# A Nanobody Against a Stress-Response A/B Barrel Protein

Our target is a stress-response A/B barrel domain-containing protein from the Desulfovibrionaceae, and the sequence we use may be just one domain of it. The site runs from the end of a helix, through a loop, and into a strand. Our binder is a nanobody of 121 residues. Every structure and every verdict on binding here comes from prediction, with nothing measured at the bench.

Here is the target: MLKHIVWWTLKDEAEGATGAENGRKMLEMLRGLEGRIPSLRSIDVSMEFLGSTTEPCQIILLSTHDDAEGLKAYAEHPEHMKCVEFIKKIVASRKAIDFIV

And here is the starting nanobody: QVQLQESGGGLVQPGGSLRLSCAASGRISSILIASWFRQAPGKEREFVATANYSRGYTFYADSVQGRFTVSRDNAKNTVYLQMNSLKPEDTAVYYCAIIVLLESGEREWYWGQGTQVTVSS

Computed backbone of the complex, before any changes:
């Protein structure tokens, strides 16, 4: 099983909206992928962080996939690509970790 | 541990309606998400509709928006796809897929066997 973790910071303003407004839209778009992409086994997305957080982060995603082929199928899925097109316009930074368990 | 039984398919005239059922049996704590997919001959499986019960929202493919509705009967562990104003292009094998919360606390996908829907004059 492969775990995919991504975290982002957002532009202060983009697409005619604040970072907070864009973040909430991004959150709902990403959560809405669950159940629509078979290779996306599970997904959790959050904008709520504890004070113990050390990394600059405004949105985090954790997804699970069967393997690297499953992750690729998710990444290339048309519904995911719609999310990517919006995310590109509003994101300031992105980091990702992919690991096997 | 969990099995899905799909029913309600068949032959219908354009403009007609069908209601697909997907009954879950086995040891489950709850159905978190119910999704419907379809596959027409010679085409790849495509997304139709989903209901996310844990987060309280639904999504429909553009091709079915306004014509199809997802619903459920919690007492029967059954989810439904109501298909109205059917068109010949809706002809396909329809599959239900559910994400359940098992009594173990794990989340699992389960797929039905498929049911044929044919829209023909």
């Amino acid at each position: 099983m492969l775990k995919h973790i991504v975290w982002w910071t957002l532009k202060d303003e983009a697409e005619g909206a604040t970072g907070a407004e864009n973040g909430r839209k991004m959150l709902e778009m990403l959560r809405g992928l669950e159940g629509r992409i078979p290779s996306l086994r599970s997904i959790d997305v959050s904008m709520e962080f504890l004070g113990s957080t050390t990394e600059p982060c405004q949105i985090i995603l954790l997804s699970t996939h069967d393997d690297a082929e499953g992750l690729k199928a998710y990444a290339e899925h048309p519904e995911h690509m719609k999310c990517v097109e919006f995310i590109k316009k509003i994101v300031a930074s992105r980091k990702a970790i992919d690991f096997i368990v | 541990q969990v099995q899905l039984q799909e029913s309600g398919g068949g032959l219908v005239q354009p403009g007609g309606s069908l209601r697909l059922s997907c009954a879950a049996s086995g040891r489950i704590s709850s159905i978190l998400i119910a999704s419907w997919f379809r596959q027409a001959p010679g085409k790849e499986r495509e997304f139709v509709a989903t209901a996310n019960y844990s987060r309280g929202y639904t999504f429909y493919a553009d091709s079915v928006q306004g014509r199809f509705t997802v619903s459920r009967d919690n007492a029967k562990n059954t989810v439904y796809l109501q298909m109205n104003s059917l068109k010949p292009e809706d002809t396909a094998v329809y599959y239900c897929a559910i994400i359940v919360l098992l009594e173990s606390g794990e989340r699992e996908w389960y797929w039905g066997q498929g049911t044929q829907v044919t829209v023909s004059s």

We number sequentially along each chain, without an antibody numbering scheme. On the target, Arg31 and Gly32 lie in the helix, Glu34 through Leu40 form the loop, and Arg41 through Asp44 lie in the strand.

In the starting model, the nanobody's CDR1 meets the loop through Ile33 and Ser35. CDR2 covers the helix end and the target's Arg36, while CDR3 reaches the acidic Glu34 and Asp44. The binder's Phe37, Phe47, Trp109 and Trp111 add aromatic surface along the loop. We compare each mutant with the best design so far, which we call the baseline.

## CDR2 beside the target's Arg36

We begin with aspartate in place of the binder's Thr50, which is predicted to be a much worse binder. The threonine rests against the target's Arg36, so an acid might seem a natural partner. Yet the mutant has no reliable docked arrangement. One reading is that a charge in this sheltered spot costs more in lost water than it recovers from the arginine. We keep threonine.

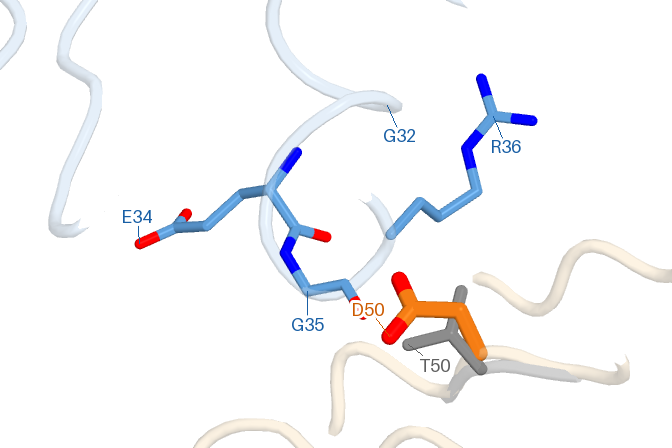
Aspartate in place of Thr50, laid onto the earlier design's pose near the target's Gly32, Glu34, Gly35 and Arg36, with the old side chain gray, the new one orange and target residues blue. Each close-up shows one of several predicted models, with close polar atoms joined by dashes; the text follows the consensus of the predictions, so the two can differ.

A quick look at tyrosine in place of the binder's Phe59: it seems to help predicted binding a great deal. The phenylalanine lies against the target's Gly32 and Arg36. Tyrosine gives up Gly32, stays against Arg36 and adds a hydrogen bond to it. An aromatic ring with a polar tip suits an arginine neighbor, although we cannot say that this bond accounts for the gain. This mutant becomes the baseline.

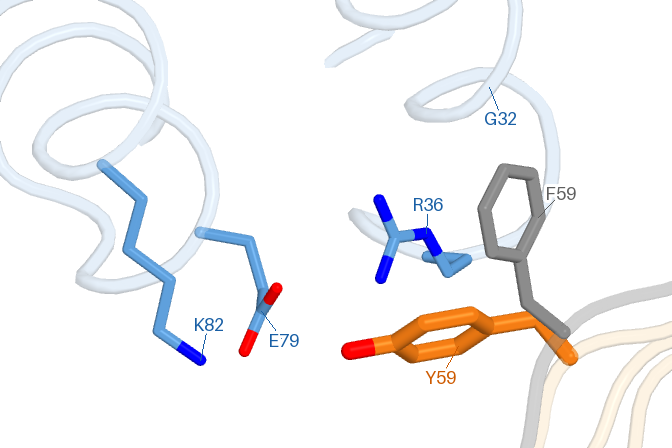
Tyrosine in place of Phe59, with the target's Gly32, Arg36, Glu79 and Lys82.

## CDR3 at Glu34 and Asp44

The mutant with tyrosine in place of the binder's Arg107 looks, in the prediction, like a far worse binder than the baseline. The arginine forms salt bridges with the target's Glu34 and Asp44 and leans on Ser42. With tyrosine, the complex cannot be placed with confidence. A neutral ring offers those acids no countercharge, which is the likely trouble. Arginine stays.

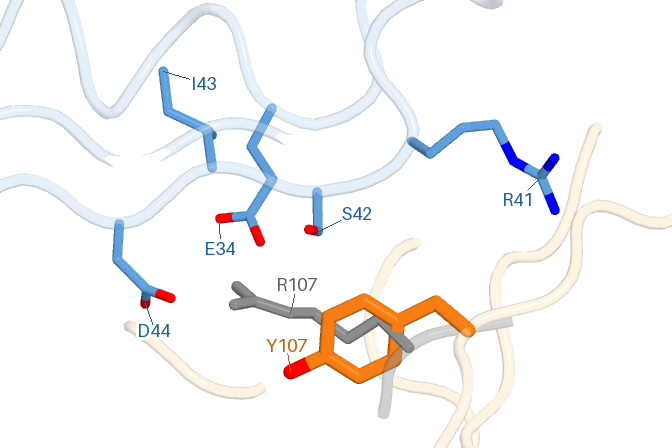
Tyrosine in place of Arg107, beside the target's Glu34, Ser42 and Asp44.

Now glutamate in place of that same Arg107: by computation, probably a much worse binder. Again we have no trustworthy pose to inspect. In the baseline geometry, this change would remove the salt bridges and point a negative charge at the target's Glu34 and Asp44, so repulsion is a reasonable inference. We set it aside.

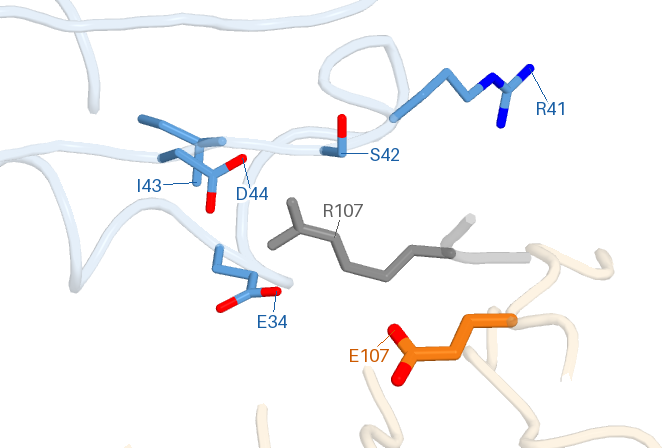
Glutamate in place of Arg107, with the target's Glu34 and Asp44 and the neighboring strand residues.

## CDR2 along the helix and loop, and its pairing with CDR3

Next we try lysine in place of the binder's Arg55, and it seems to hurt modelled binding badly. Arg55 lies against the target's Arg31, an awkward meeting of like charges. Lysine keeps the charge, but the mutant finds no convincing way to dock. The contacts do not explain why so conservative a change costs so much, and we keep arginine.

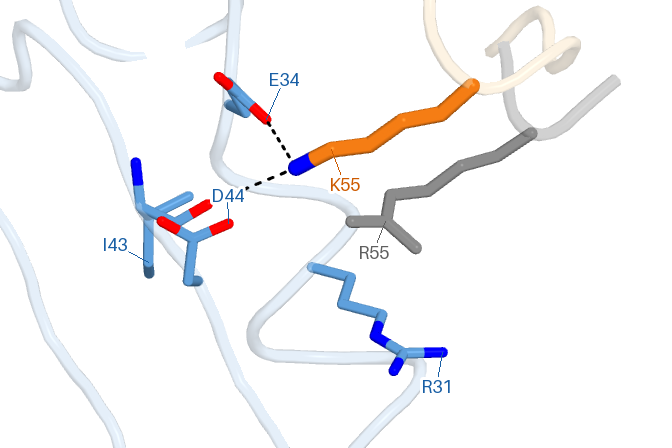
Lysine in place of Arg55, with the target's Arg31, Glu34, Ile43 and Asp44.

With arginine in place of the binder's Thr50, we have what is predicted to be a far worse binder than the baseline. The compact threonine fits against the target's Arg36, whereas arginine would bring bulk and a like charge, and no dependable pose emerges. Since aspartate also does poorly, this position appears to dislike charge of either sign. The baseline stands.

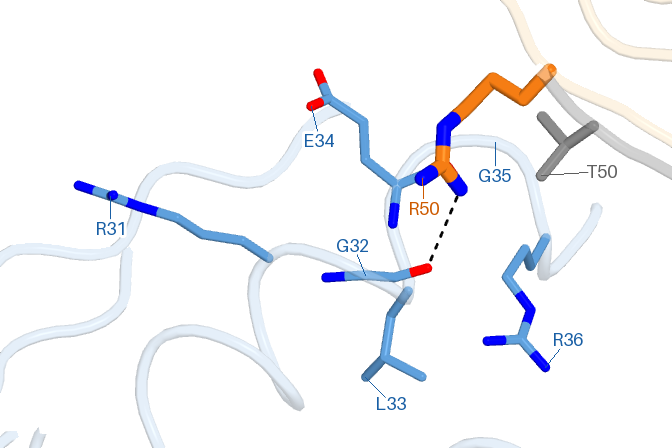
Arginine in place of Thr50, beside the target's residues from Arg31 to Arg36.

Here are two binder changes together, asparagine in place of Thr50 and lysine in place of Arg107: probably a better binder, according to the prediction. Where threonine rests on the target's Arg36, asparagine only grazes Glu34, Gly35 and Arg36. Lysine preserves the salt bridges to Glu34 and Asp44 and the contact with Ser42, and it adds a hydrogen bond to the backbone of Ile43. Elsewhere, the binder's Tyr57 loses its hydrogen bond to the backbone of the target's Gly32.

Lysine's flexible chain and compact charged tip may fit well between the acids and the strand. But the changes arrive together, so we cannot credit either alone. Both enter the baseline.

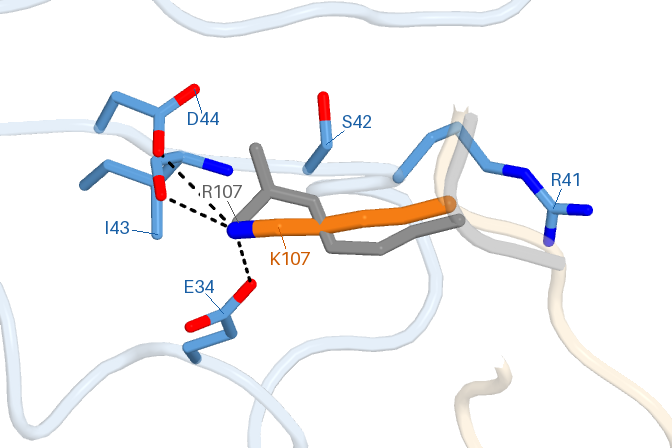
Lysine in place of Arg107, with the target's Glu34, Ser42, Ile43 and Asp44.

## CDR3 and the neighboring CDR1

We turn to threonine in place of the binder's Ile99, which seems to hurt predicted binding. This CDR3 isoleucine only brushes the target's Glu34 and Gly35, and threonine makes no lasting contact at all. The effects spread, though. The binder's Ile33 leaves the target's Gly35, and Lys107 loses both Ser42 and its hydrogen bond to the Ile43 backbone, while Trp109 picks up a contact with the target's Leu40. We can infer that isoleucine helps position its neighbors in a way that the smaller, polar threonine does not. We keep Ile99.

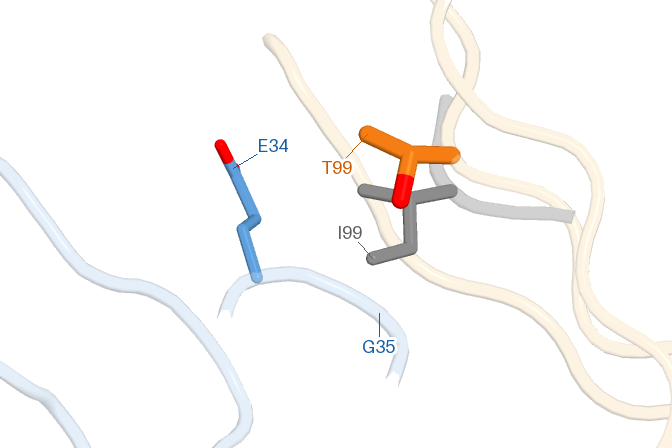
Threonine in place of Ile99, near the target's Glu34 and Gly35.

The mutant carrying histidine in place of the binder's Lys107 looks like a worse binder than the baseline in the model. Histidine still touches the target's Ser42, but the salt bridges to Glu34 and Asp44 are gone, as is the hydrogen bond to the Ile43 backbone. It is shorter than lysine and mostly uncharged at neutral pH, so it probably lacks both the reach and the charge this spot favors. Lysine stays.

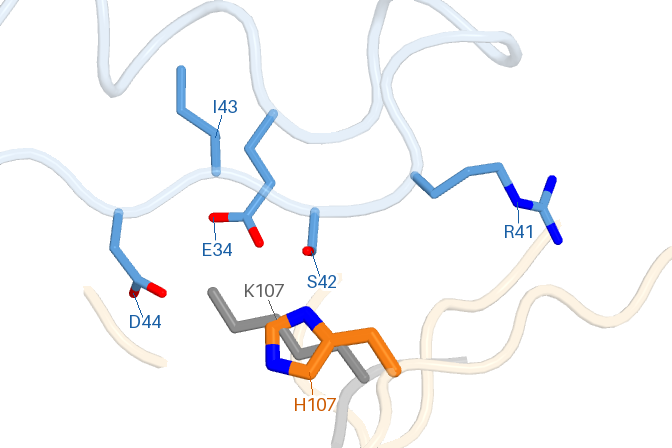
Histidine in place of Lys107, with the target's Glu34, Ser42, Ile43 and Asp44.

Over in CDR1, leucine in place of the binder's Ile31: our expectation from the model is a better binder. Neither side chain holds a contact with the target, so the contacts cannot explain the gain. Moving the side chain's branch point might alter how CDR1 settles, but that is conjecture. We carry Leu31 into the baseline.

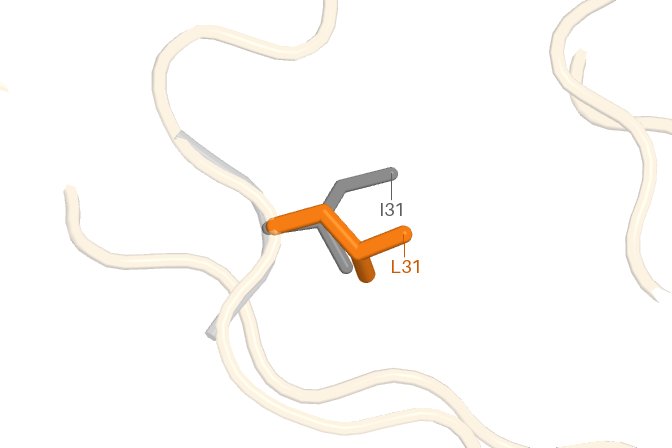
Leucine in place of the binder's Ile31, with no target residue close enough to be drawn.

## Across the helix, loop and strand

A quick pass on serine in place of the binder's Arg55: it seems neutral for predicted binding. Serine does not stay in touch with the target, so both the packing against the target's Arg31 and the closeness of like charges disappear. The binder's Tyr57 also loses its hydrogen bond to the Arg31 backbone. Perhaps the relief and the losses cancel. Evidently this position can do without a positive charge, which leaves the lysine result a puzzle. With no gain, we retain Arg55.

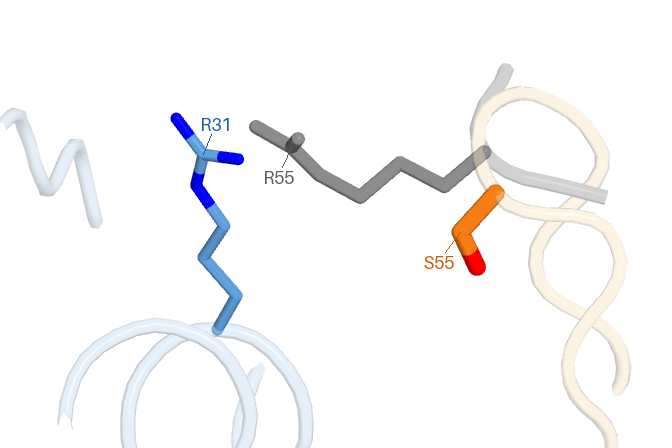
Serine in place of Arg55, near the target's Arg31.

The double mutant with glutamate in place of the binder's Tyr59 and leucine in place of its Lys107 is computed to be a far worse binder than the baseline. At this stage, Tyr59 rests against the target's Arg36 without the earlier hydrogen bond, and Lys107 engages Glu34, Ser42, Ile43 and Asp44. The mutant yields no credible pose. Removing the ring could hurt, and so could facing the acids with a hydrocarbon, but we cannot divide the blame. Neither change is kept.

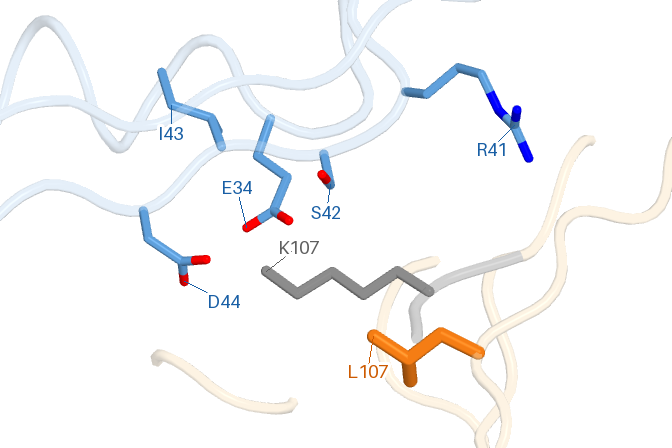
Leucine in place of Lys107, laid onto the earlier design's pose beside the target's Glu34, Ser42, Ile43 and Asp44.

Leucine in place of the binder's Ile99: probably a much worse binder, the prediction says. Isoleucine skims the target's Glu34 and Gly35, and leucine skims only Glu34. Meanwhile the binder's Ile33 loses the target's Gly35, Tyr57 loses its hydrogen bond to the Arg31 backbone, and Lys107 loses its salt bridge to Glu34.

Consider this alongside threonine. Threonine keeps the branch near the backbone but is smaller and polar, while leucine keeps the size and greasiness but moves the branch. The position seems to need both features, perhaps to support the residues around it. Isoleucine stays.

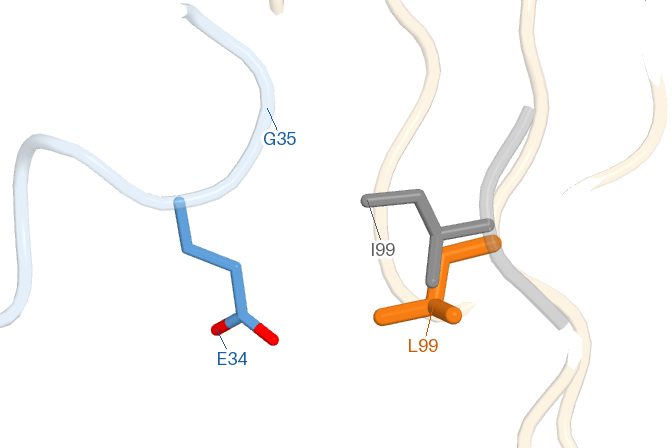
Leucine in place of Ile99, near the target's Glu34 and Gly35.

## CDR1 and CDR2 around the target's Gly35 and Arg36

We try glycine in place of the binder's Ser35, and it seems to leave modelled binding about where it is. The serine hydrogen-bonds to the backbone of the target's Gly35. Glycine has no stable contact there, and the binder's Tyr57 loses its bond to the backbone of the target's Arg31 as well. These bonds apparently contribute little on balance, perhaps because water can satisfy the same groups. We stay with serine.

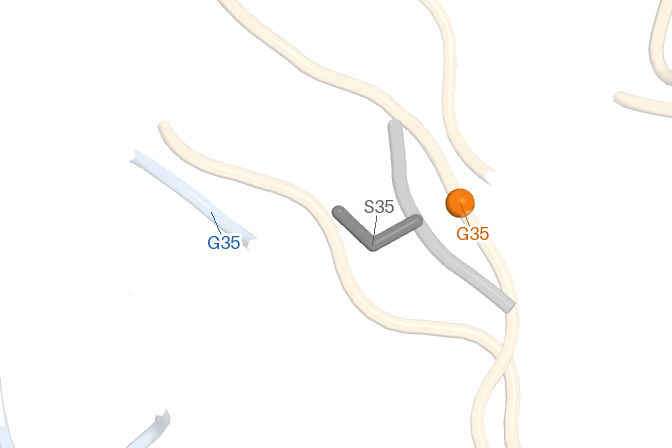
Glycine in place of the binder's Ser35, beside the target's Gly35.

The mutant with phenylalanine back in place of the binder's Tyr59 looks like neither a better nor a worse binder than the baseline in the prediction. Tyrosine lies against the target's Arg36, and phenylalanine covers both Arg36 and Gly32. Recall that the opposite change brings a large predicted gain in the starting design. In the present baseline, the hydroxyl is no longer bonding to Arg36, which may be why the ring alone is enough. The value of a change can depend on the design around it. Tyr59 remains.

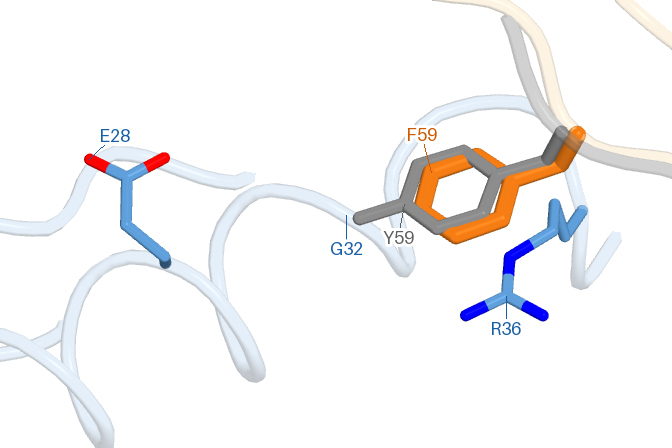
Phenylalanine in place of Tyr59, with the target's Glu28, Gly32 and Arg36.

Serine in place of the binder's Asn50: probably a neutral change for computed binding. Asparagine lightly touches the target's Glu34, Gly35 and Arg36, while serine just reaches Arg36. Once more, the binder's Tyr57 loses its hydrogen bond to the backbone of the target's Arg31. Taken with threonine, aspartate and arginine, this suggests that the position accepts modest, uncharged polar side chains and has no special need for the amide. We keep asparagine.

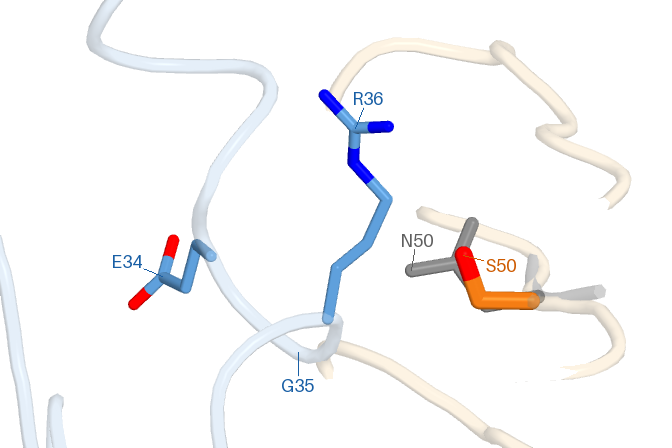
Serine in place of Asn50, with the target's Glu34, Gly35 and Arg36.

Now leucine in place of the binder's Ser35, together with tryptophan in place of its Arg55: the pair seems to hurt predicted binding severely. In the baseline, Ser35 bonds to the backbone of the target's Gly35, and Arg55 rests on the target's Arg31. The mutant has no pose we can trust. Since each position tolerates a smaller residue, lost contacts alone are an unlikely cause. Crowding is plausible, though we cannot tell at which position. We take neither change.

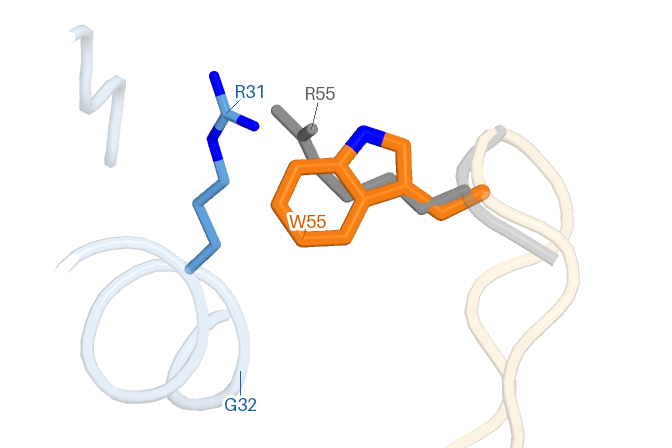
Tryptophan in place of Arg55, laid onto the earlier design's pose near the target's Arg31 and Gly32.

## The whole interface

The best design is the baseline we reach with leucine in place of Ile31, and it also carries Asn50, Tyr59 and Lys107. It is predicted to bind far better than the starting nanobody, and its interface is modelled with confidence.

Here is its sequence: QVQLQESGGGLVQPGGSLRLSCAASGRISSLLIASWFRQAPGKEREFVANANYSRGYTYYADSVQGRFTVSRDNAKNTVYLQMNSLKPEDTAVYYCAIIVLLESGEKEWYWGQGTQVTVSS

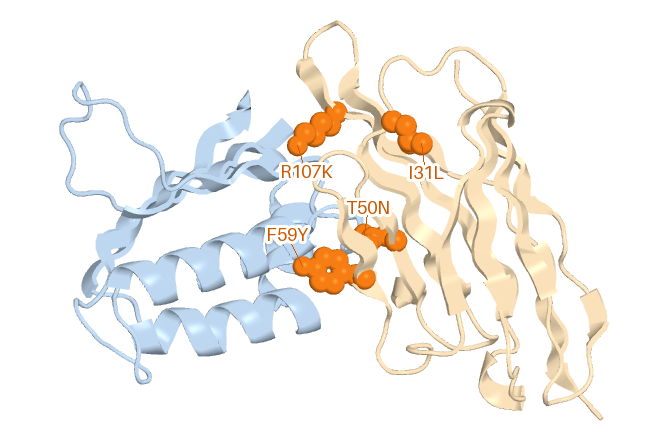
The whole final complex, with the target pale blue, the binder pale orange and the side chains that differ from the start as orange spheres.

So what does this target want? The predictions most clearly favor a long, positively charged side chain at binder position 107, facing the target's Glu34 and Asp44. Lysine in our best design also reaches the Ile43 backbone. At binder position 59, they favor an aromatic ring against the target's Arg36, with tyrosine and phenylalanine comparable in the final setting. Binder position 50 suits a modest, uncharged polar residue. They also favor the binder's Ile99 and Leu31, although these make little or no direct contact.

The rest of the modelled interface is largely aromatic. The binder's Phe37 and Phe47 meet the target's Arg36, while Phe37, Trp109 and Trp111 cover Pro38. Trp109 also lies against the target's Gly35, Ile37 and Arg41 and hydrogen-bonds to the Arg41 backbone. The binder's Ile33 rests on Glu34 and Gly35, and Tyr57 bonds to the backbone of the target's Arg31. None of these binder residues is changed in any mutant, so their individual worth is untested.

The predictions argue against an acidic or uncharged residue at binder position 107, a charge of either sign at 50, threonine or leucine at 99, and lysine at 55. They tolerate glycine at 35 or serine at 55, but disfavor enlarging those two together to leucine and tryptophan.